# Nanobody replacements against a Fibrobacter DUF4258 protein

Our target was a DUF4258 domain-containing protein from an unclassified Fibrobacter, possibly just one domain of it. The binding site spanned strands, nearby loops and a little helix, mixing hydrophobic and charged side chains.

Target sequence: MNITDHAADQMKKRGFTAEMLGKLVKGRYWLKLSPQRKDRYLITGFVDGKWWTVVTEKDLYTMVTVRRAHASEIEGD

Starting nanobody, our first lead: EVQLVESGGGVVQPGGSLRLSCVASRIGGKVPGVAWYRQTPGNQRDWLATIIDDGDTSYADSVKGRFTVSRDNAKNTVYLQMNSLRPEDTALYYCRDFSGNYWGQGTLVTVSS

Backbone model:
């Protein structure tokens, strides 16, 4: 995972650690095209009792930011 | 765990076509998204195309119109159809999902005049 400077800042601000990223990628997650940004993908998973969304570029490899998941992002399976 | 195996590489003439395969799986189901990359010696891996399980696709400008990514869910396989191949498309080709911790061995495509 390529973590941008902005993504690293958001990880620190929101308490989302590299260990938690490891749990997210190894667990069950949902992947959607961002409804707001057509050049972004949203990856949503349940980590340490909370739902998180990682935002990537189209390459699925460059992490742009991370935040708590929106309700609409939690649906799926 | 996810298992990714690239195949379908070979030697082809300029202007030719080749279809690469990526068998990807995940514990408990299919992989939600797969991205294709290529790499030449001494260079970074270049992103080429992405397909996600709802059918959305994305392409790098360098391959748009020549390469098509698709998936066959029954075979748990993603394909990269490469048309109008050029010598500069010569590279080692990889597929990867979001959760991948390792790059595979890749599949070599050689386009020689």
């Amino acid at each position: 995972m390529n973590i941008t400077d902005h993504a690293a800042d958001q990880m620190k601000k929101r308490g989302f650690t590299a260990e938690m990223l490891g749990k997210l990628v190894k667990g069950r997650y949902w992947l959607k095209l961002s409804p707001q940004r057509k050049d972004r993908y949203l990856i949503t998973g349940f980590v340490d009792g909370k739902w998180w969304t990682v935002v990537t570029e189209k390459d699925l490899y460059t992490m742009v930011t991370v935040r708590r998941a929106h309700a609409s992002e939690i649906e799926g399976d | 765990e996810v298992q990714l195996v690239e195949s379908g590489g070979g030697v082809v003439q300029p202007g030719g076509s080749l279809r690469l395969s990526c068998v990807a799986s995940r514990i408990g189901g299919k992989v939600p998204g797969v991205a294709w990359y290529r790499q030449t010696p001494g260079n970074q891996r270049d992103w080429l195309a992405t397909i996600i399980d709802d059918g959305d696709t994305s392409y790098a400008d360098s391959v748009k119109g020549r390469f098509t990514v698709s998936r066959d869910n029954a075979k748990n396989t993603v394909y990269l159809q490469m048309n109008s191949l050029r010598p500069e498309d010569t590279a080692l080709y990889y597929c990867r999902d979001f959760s991948g911790n390792y790059w595979g061995q890749g599949t070599l495509v050689t386009v020689s005049s």

Every structure and binding effect here was computed, and none was measured. Numbering runs sequentially along each chain, without an antibody scheme.

## Trial 1: Gly33 to Ile

We began in the binder's CDR1, where Gly33, changed to Ile, had only grazed target Leu31 and Leu60. Predicted affinity fell sharply. No reliable pose emerged, suggesting that the branched side chain had no room.

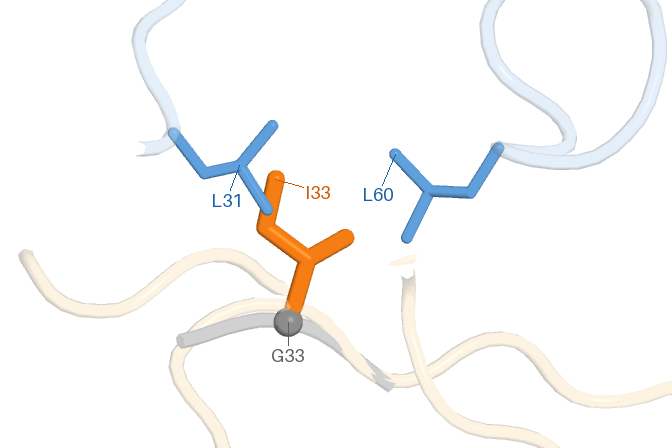
Gly33 to Ile laid onto the earlier pose near Leu31 and Leu60, with the old side chain gray, the new one orange and target residues blue. Here and below, any dashes link polar atoms that lie close in one sampled model; some don't hold up in repeat predictions, and the text doesn't count them.

## Trial 2: Phe98 to Asn

In CDR3, Phe98 had rested against target Met1, Leu24, Val25, Tyr29, Ile43 and Val54. With Asn there, the modelled interaction got weaker. Asn hydrogen-bonded to Tyr29 and touched Leu60, but binder Ser99 lost target Val25. A polar amide probably suited this greasy patch poorly.

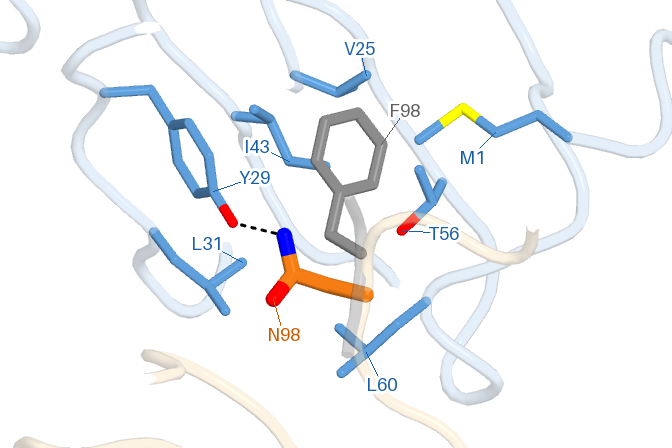
Phe98 to Asn among target Met1, Val25, Tyr29 and Ile43.

## Trial 3: Ser58 to Ile

Ser58 in CDR2, replaced with Ile, had hydrogen-bonded to target Tyr41 and leaned on Lys58. Predicted affinity held steady. Ile packed against target Leu33, Tyr41 and Lys58, perhaps offsetting the hydrogen bonds to Tyr41 lost here and at binder Asp56.

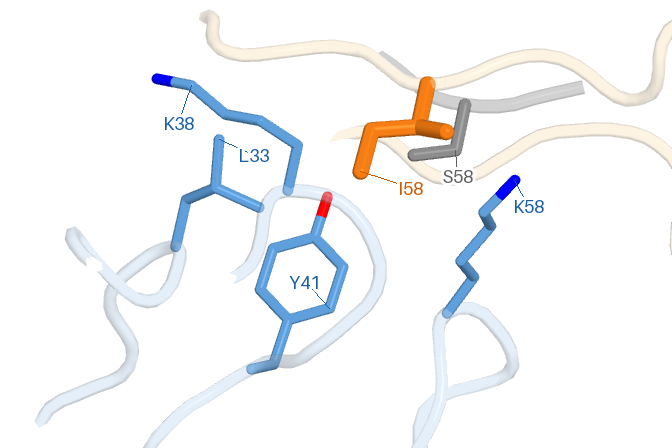
Ser58 to Ile beside target Leu33, Tyr41 and Lys58.

## Trial 4: Lys30 to Arg

Lys30 in CDR1 had made no stable contact with the target. The Arg variant was expected to be a stronger binder and became the current lead. Arg made no stable contact either, leaving the gain unexplained.

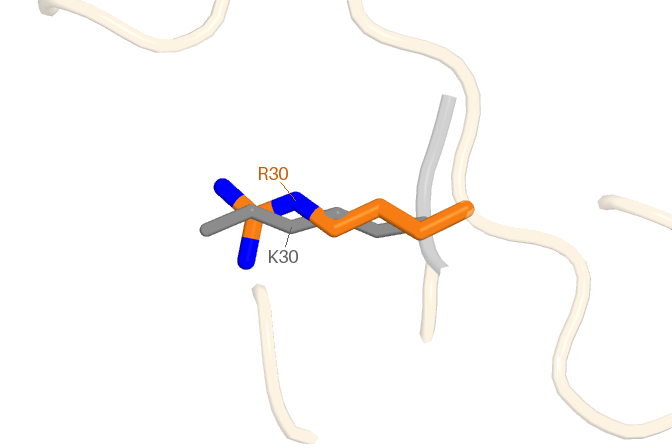
Lys30 to Arg, with no target residue close enough to draw.

## Trial 5: Phe98 to Pro

Next, binder Phe98, still on the hydrophobic patch around target Val25, Tyr29 and Ile43, became Pro. Predicted affinity rose, and Pro joined Arg30 in the current lead. It kept those partners and added Leu60, while binder Ser99 reached target Lys26. The compact, nonpolar ring may have fitted more snugly or steadied the loop.

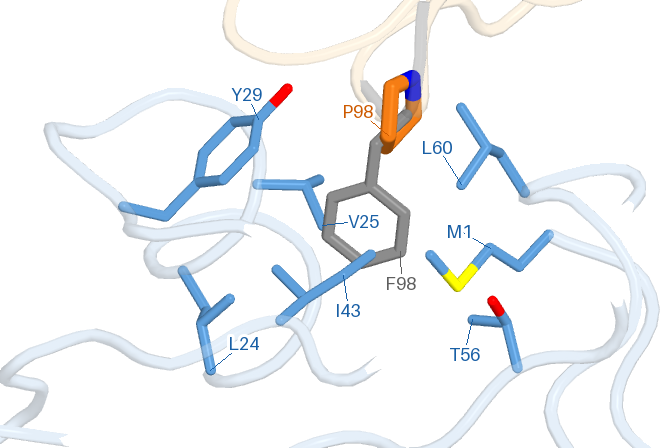
Phe98 to Pro near target Val25, Tyr29, Ile43 and Leu60.

## Trial 6: Arg30 to Ser

Binder Arg30, still without a lasting target contact, was shortened to Ser. The modelled interaction was about the same, and Arg stayed. Ser also lacked a partner, so a positive charge seemed dispensable in this design.

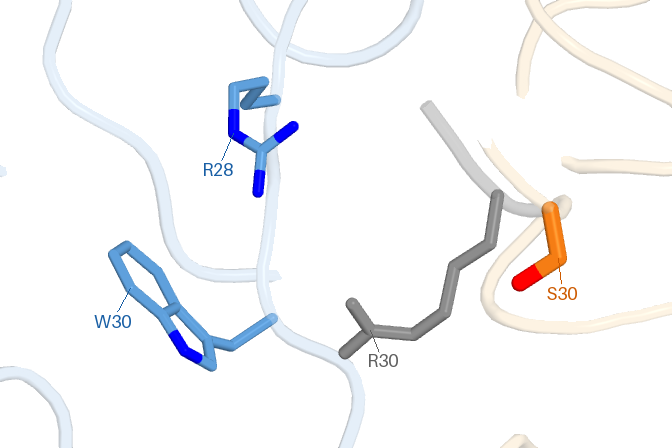
Arg30 to Ser near target Arg28 and Trp30.

## Trial 7: Ser58 to Pro

Binder Ser58, then hydrogen-bonded to target Tyr41 and Lys58, became Pro. This design was expected to be a weaker binder. Pro merely touched Lys58, and binder Arg26, Thr50 and Asp56 also lost contacts. Unlike Ile, it offered no new packing in exchange for the hydroxyl, and it may have distorted the backbone.

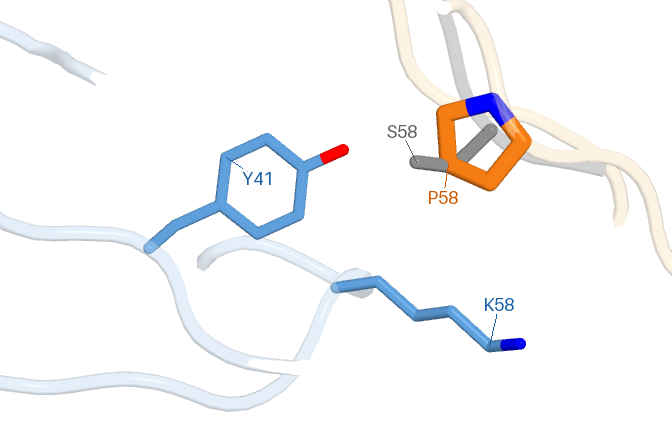
Ser58 to Pro beside target Tyr41 and Lys58.

## Trial 8: Val34 to Leu

Val34 in CDR1, lengthened to Leu, had just brushed target Leu60. Predicted affinity was essentially unchanged, so Val remained. Leu made the same glancing contact, its extra carbon apparently adding nothing useful.

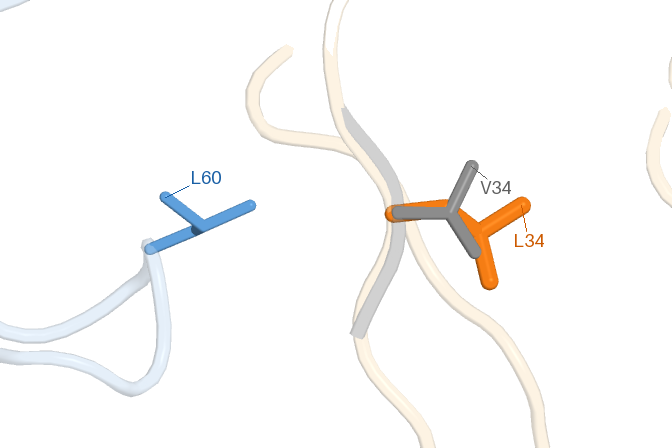
Val34 to Leu near target Leu60.

## Trial 9: Pro32 to Phe

Pro32 in CDR1 had nestled against target Tyr29 and Leu31. When it became Phe, the modelled interaction got weaker. Phe kept the same partners, so contacts did not explain the drop; proline's rigidity may have helped shape the loop.

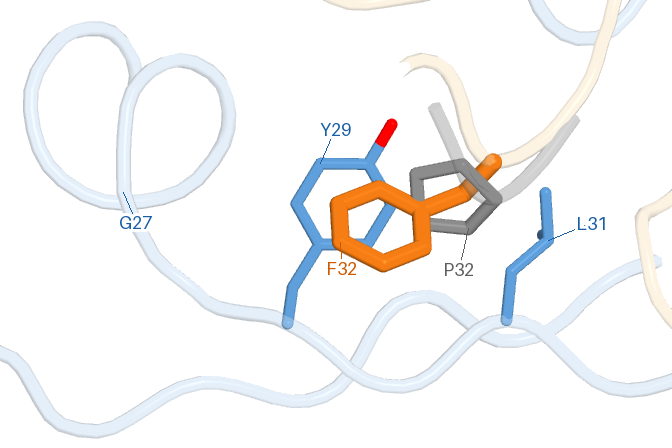
Pro32 to Phe against target Tyr29 and Leu31.

## Trial 10: Asp56 to Met

Asp56 in CDR2, exchanged for Met, had touched target Leu33 and hydrogen-bonded to Tyr41. Predicted affinity stayed level, and Asp was retained. Met kept only the Leu33 contact, and binder Arg26 lost its hydrogen bonds to the target backbone. Those polar links apparently mattered little.

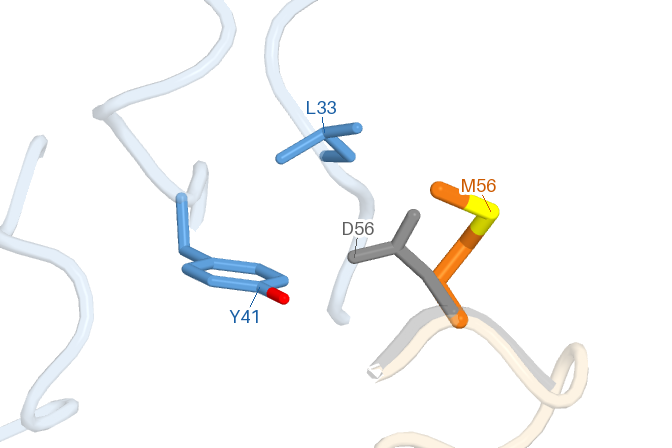
Asp56 to Met beside target Leu33 and Tyr41.

## Trial 11: Thr50 to Ile and Ser99 to Gly

These replacements came together. Thr50 in CDR2 had packed against target Tyr41 and Leu60 and hydrogen-bonded to the Lys58 backbone, while Ser99 in CDR3 had touched Val25 and Lys26. The pair was expected to be a far weaker binder. No dependable pose was found. Ile may have crowded a site that used threonine's hydroxyl, or Gly may have loosened CDR3, but neither was tested alone.

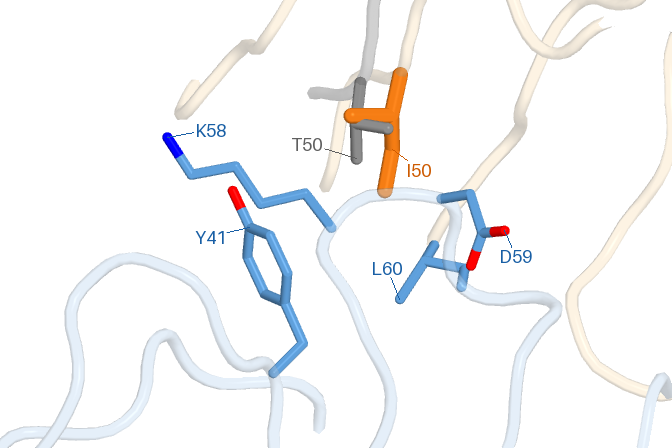
Thr50 to Ile among target Tyr41, Lys58, Asp59 and Leu60.

## Trial 12: Asp53 to Arg and Asp54 to Ser

Neither of these CDR2 aspartates had held a steady target contact. With both replaced, the modelled interaction got stronger, and this became the current lead.

Arg53 grazed target Asp77, while Ser54 remained free. Binder Arg30 now hydrogen-bonded to the target's Tyr29 backbone and lay against Trp30, and binder Ile52 reached Leu33, although binder Arg26 and Asp56 lost hydrogen bonds. Removing negative charge near Asp77 may have eased repulsion, but neither replacement could be credited separately.

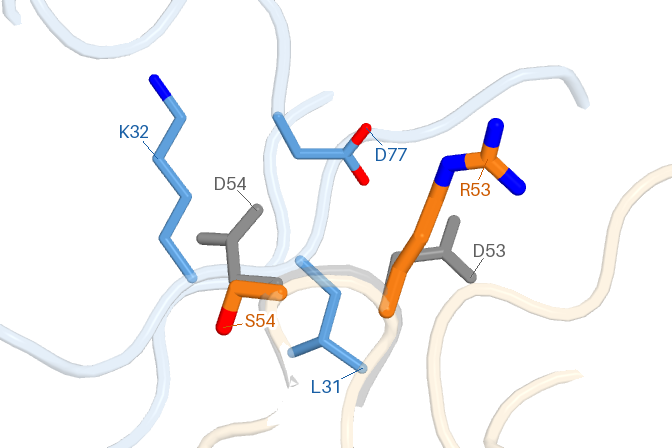
Asp53 to Arg and Asp54 to Ser near target Leu31, Lys32 and Asp77.

## Trial 13: Gly33 to Leu

We returned to binder Gly33, still skimming target Leu31 and Leu60, and made it Leu. Predicted affinity fell steeply. As with Ile, there was no trustworthy pose. The position probably lacked space for bulk or needed glycine's backbone freedom.

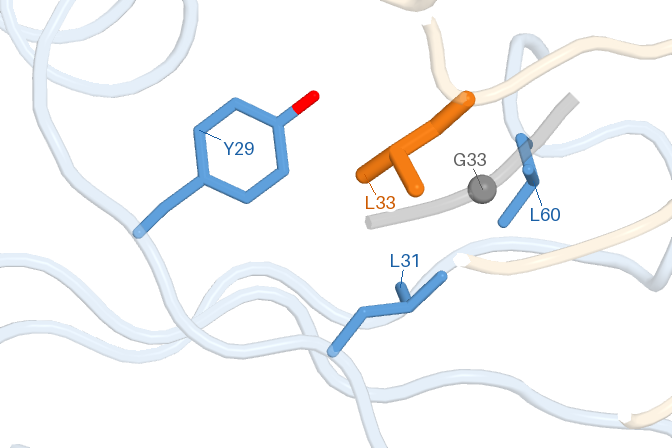
Gly33 to Leu near target Tyr29, Leu31 and Leu60.

## Trial 14: Arg53 to Tyr

Binder Arg53, in faint contact with target Asp77, became Tyr. The variant was expected to bind about equally well, and Arg stayed. Tyr brushed Asp77 too, suggesting that the earlier gain had not required a positive charge here.

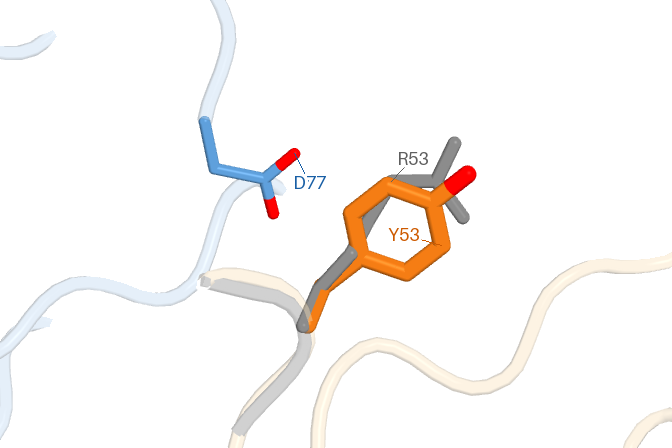
Arg53 to Tyr near target Asp77.

## Trial 15: Pro98 to Tyr

Binder Pro98 had sat against target Val25, Tyr29, Ile43 and Leu60. With Tyr in its place, the modelled interaction got much weaker. Tyr kept these partners and added Met1, while binder Ile52 lost target Leu33. Touching more residues evidently did not ensure a better fit: the bulky ring and polar hydroxyl may have suited the patch poorly.

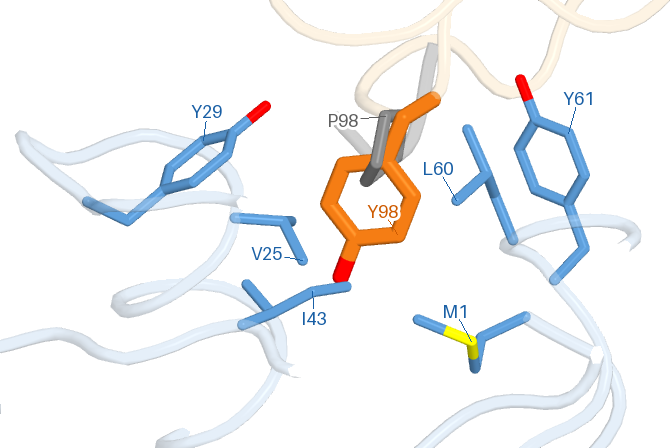
Pro98 to Tyr among target Met1, Val25, Tyr29, Ile43 and Leu60.

## Trial 16: Val34 to Ile

Binder Val34, still at the fringe of target Leu60, became Ile. Predicted affinity hardly moved, and Val was kept. Like Leu, Ile only skimmed Leu60, so these similar side chains seemed interchangeable.

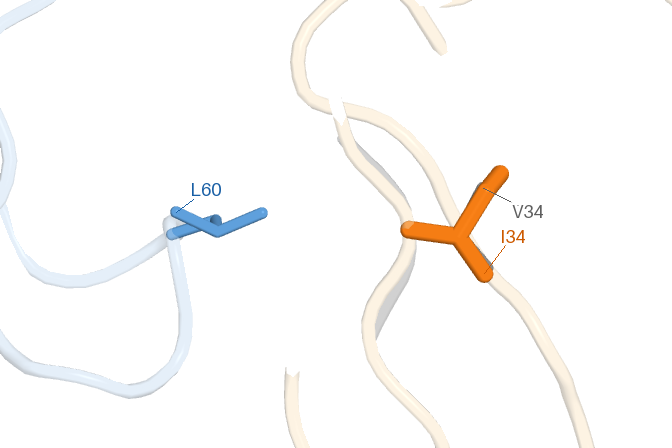
Val34 to Ile near target Leu60.

## Trial 17: Arg30 to Ile and Ser99 to Glu

By now binder Arg30, though close to the like-charged target Arg28, had formed a salt bridge with Asp77 alongside its Tyr29 and Trp30 contacts. Binder Ser99 had touched target Lys26. With Ile and Glu in their places, predicted affinity fell.

Ile30 held no stable contact, and Glu99 lay against Val25 and Lys26. Binder Arg96 gained a hydrogen bond to target Tyr61, while binder Ile52 lost Leu33. Losing arginine's contacts was a plausible cause, but Glu99 could have contributed.

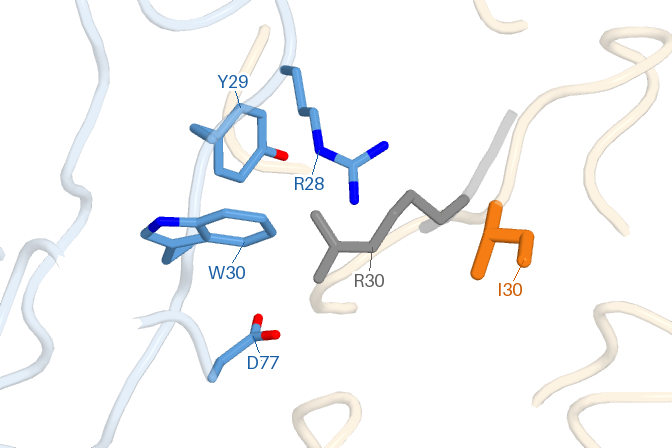
Arg30 to Ile near target Arg28, Tyr29, Trp30 and Asp77.

## What the target wanted

The best design came from trial 12 and carried Lys30 to Arg, Asp53 to Arg, Asp54 to Ser and Phe98 to Pro. It was expected to be a far stronger binder than the start, with a confidently modelled interface.

Final sequence: EVQLVESGGGVVQPGGSLRLSCVASRIGGRVPGVAWYRQTPGNQRDWLATIIRSGDTSYADSVKGRFTVSRDNAKNTVYLQMNSLRPEDTALYYCRDPSGNYWGQGTLVTVSS

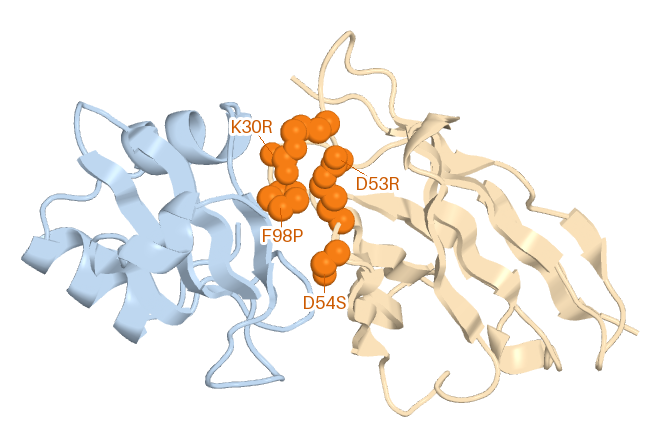
The final complex, with the target pale blue, the binder pale orange and side chains that differ from the start as orange spheres.

The predictions favored compact, nonpolar contacts: binder Pro98 on target Val25, Tyr29, Ile43 and Leu60, and binder Pro32 on target Tyr29 and Leu31, with Gly at binder position 33. Around target Tyr41, binder Thr50 and Ile52 supplied packing, and position 58 accepted a hydrogen-bonding Ser or a hydrophobic Ile. Binder Tyr37 and Trp47 met the target's Lys58–Asp59 loop and binder Arg96 met Tyr61, though these and Ile52 were never varied.

Near target Asp77, the predictions favored Arg at binder position 30 and removing the acidic pair at 53 and 54. Binder positions 34, 53 and 56 tolerated the alternatives tried. They disfavored bulk at binder positions 32 and 33, Pro at 58, and Asn or Tyr at 98, along with Ile50 combined with Gly99 and Ile30 combined with Glu99.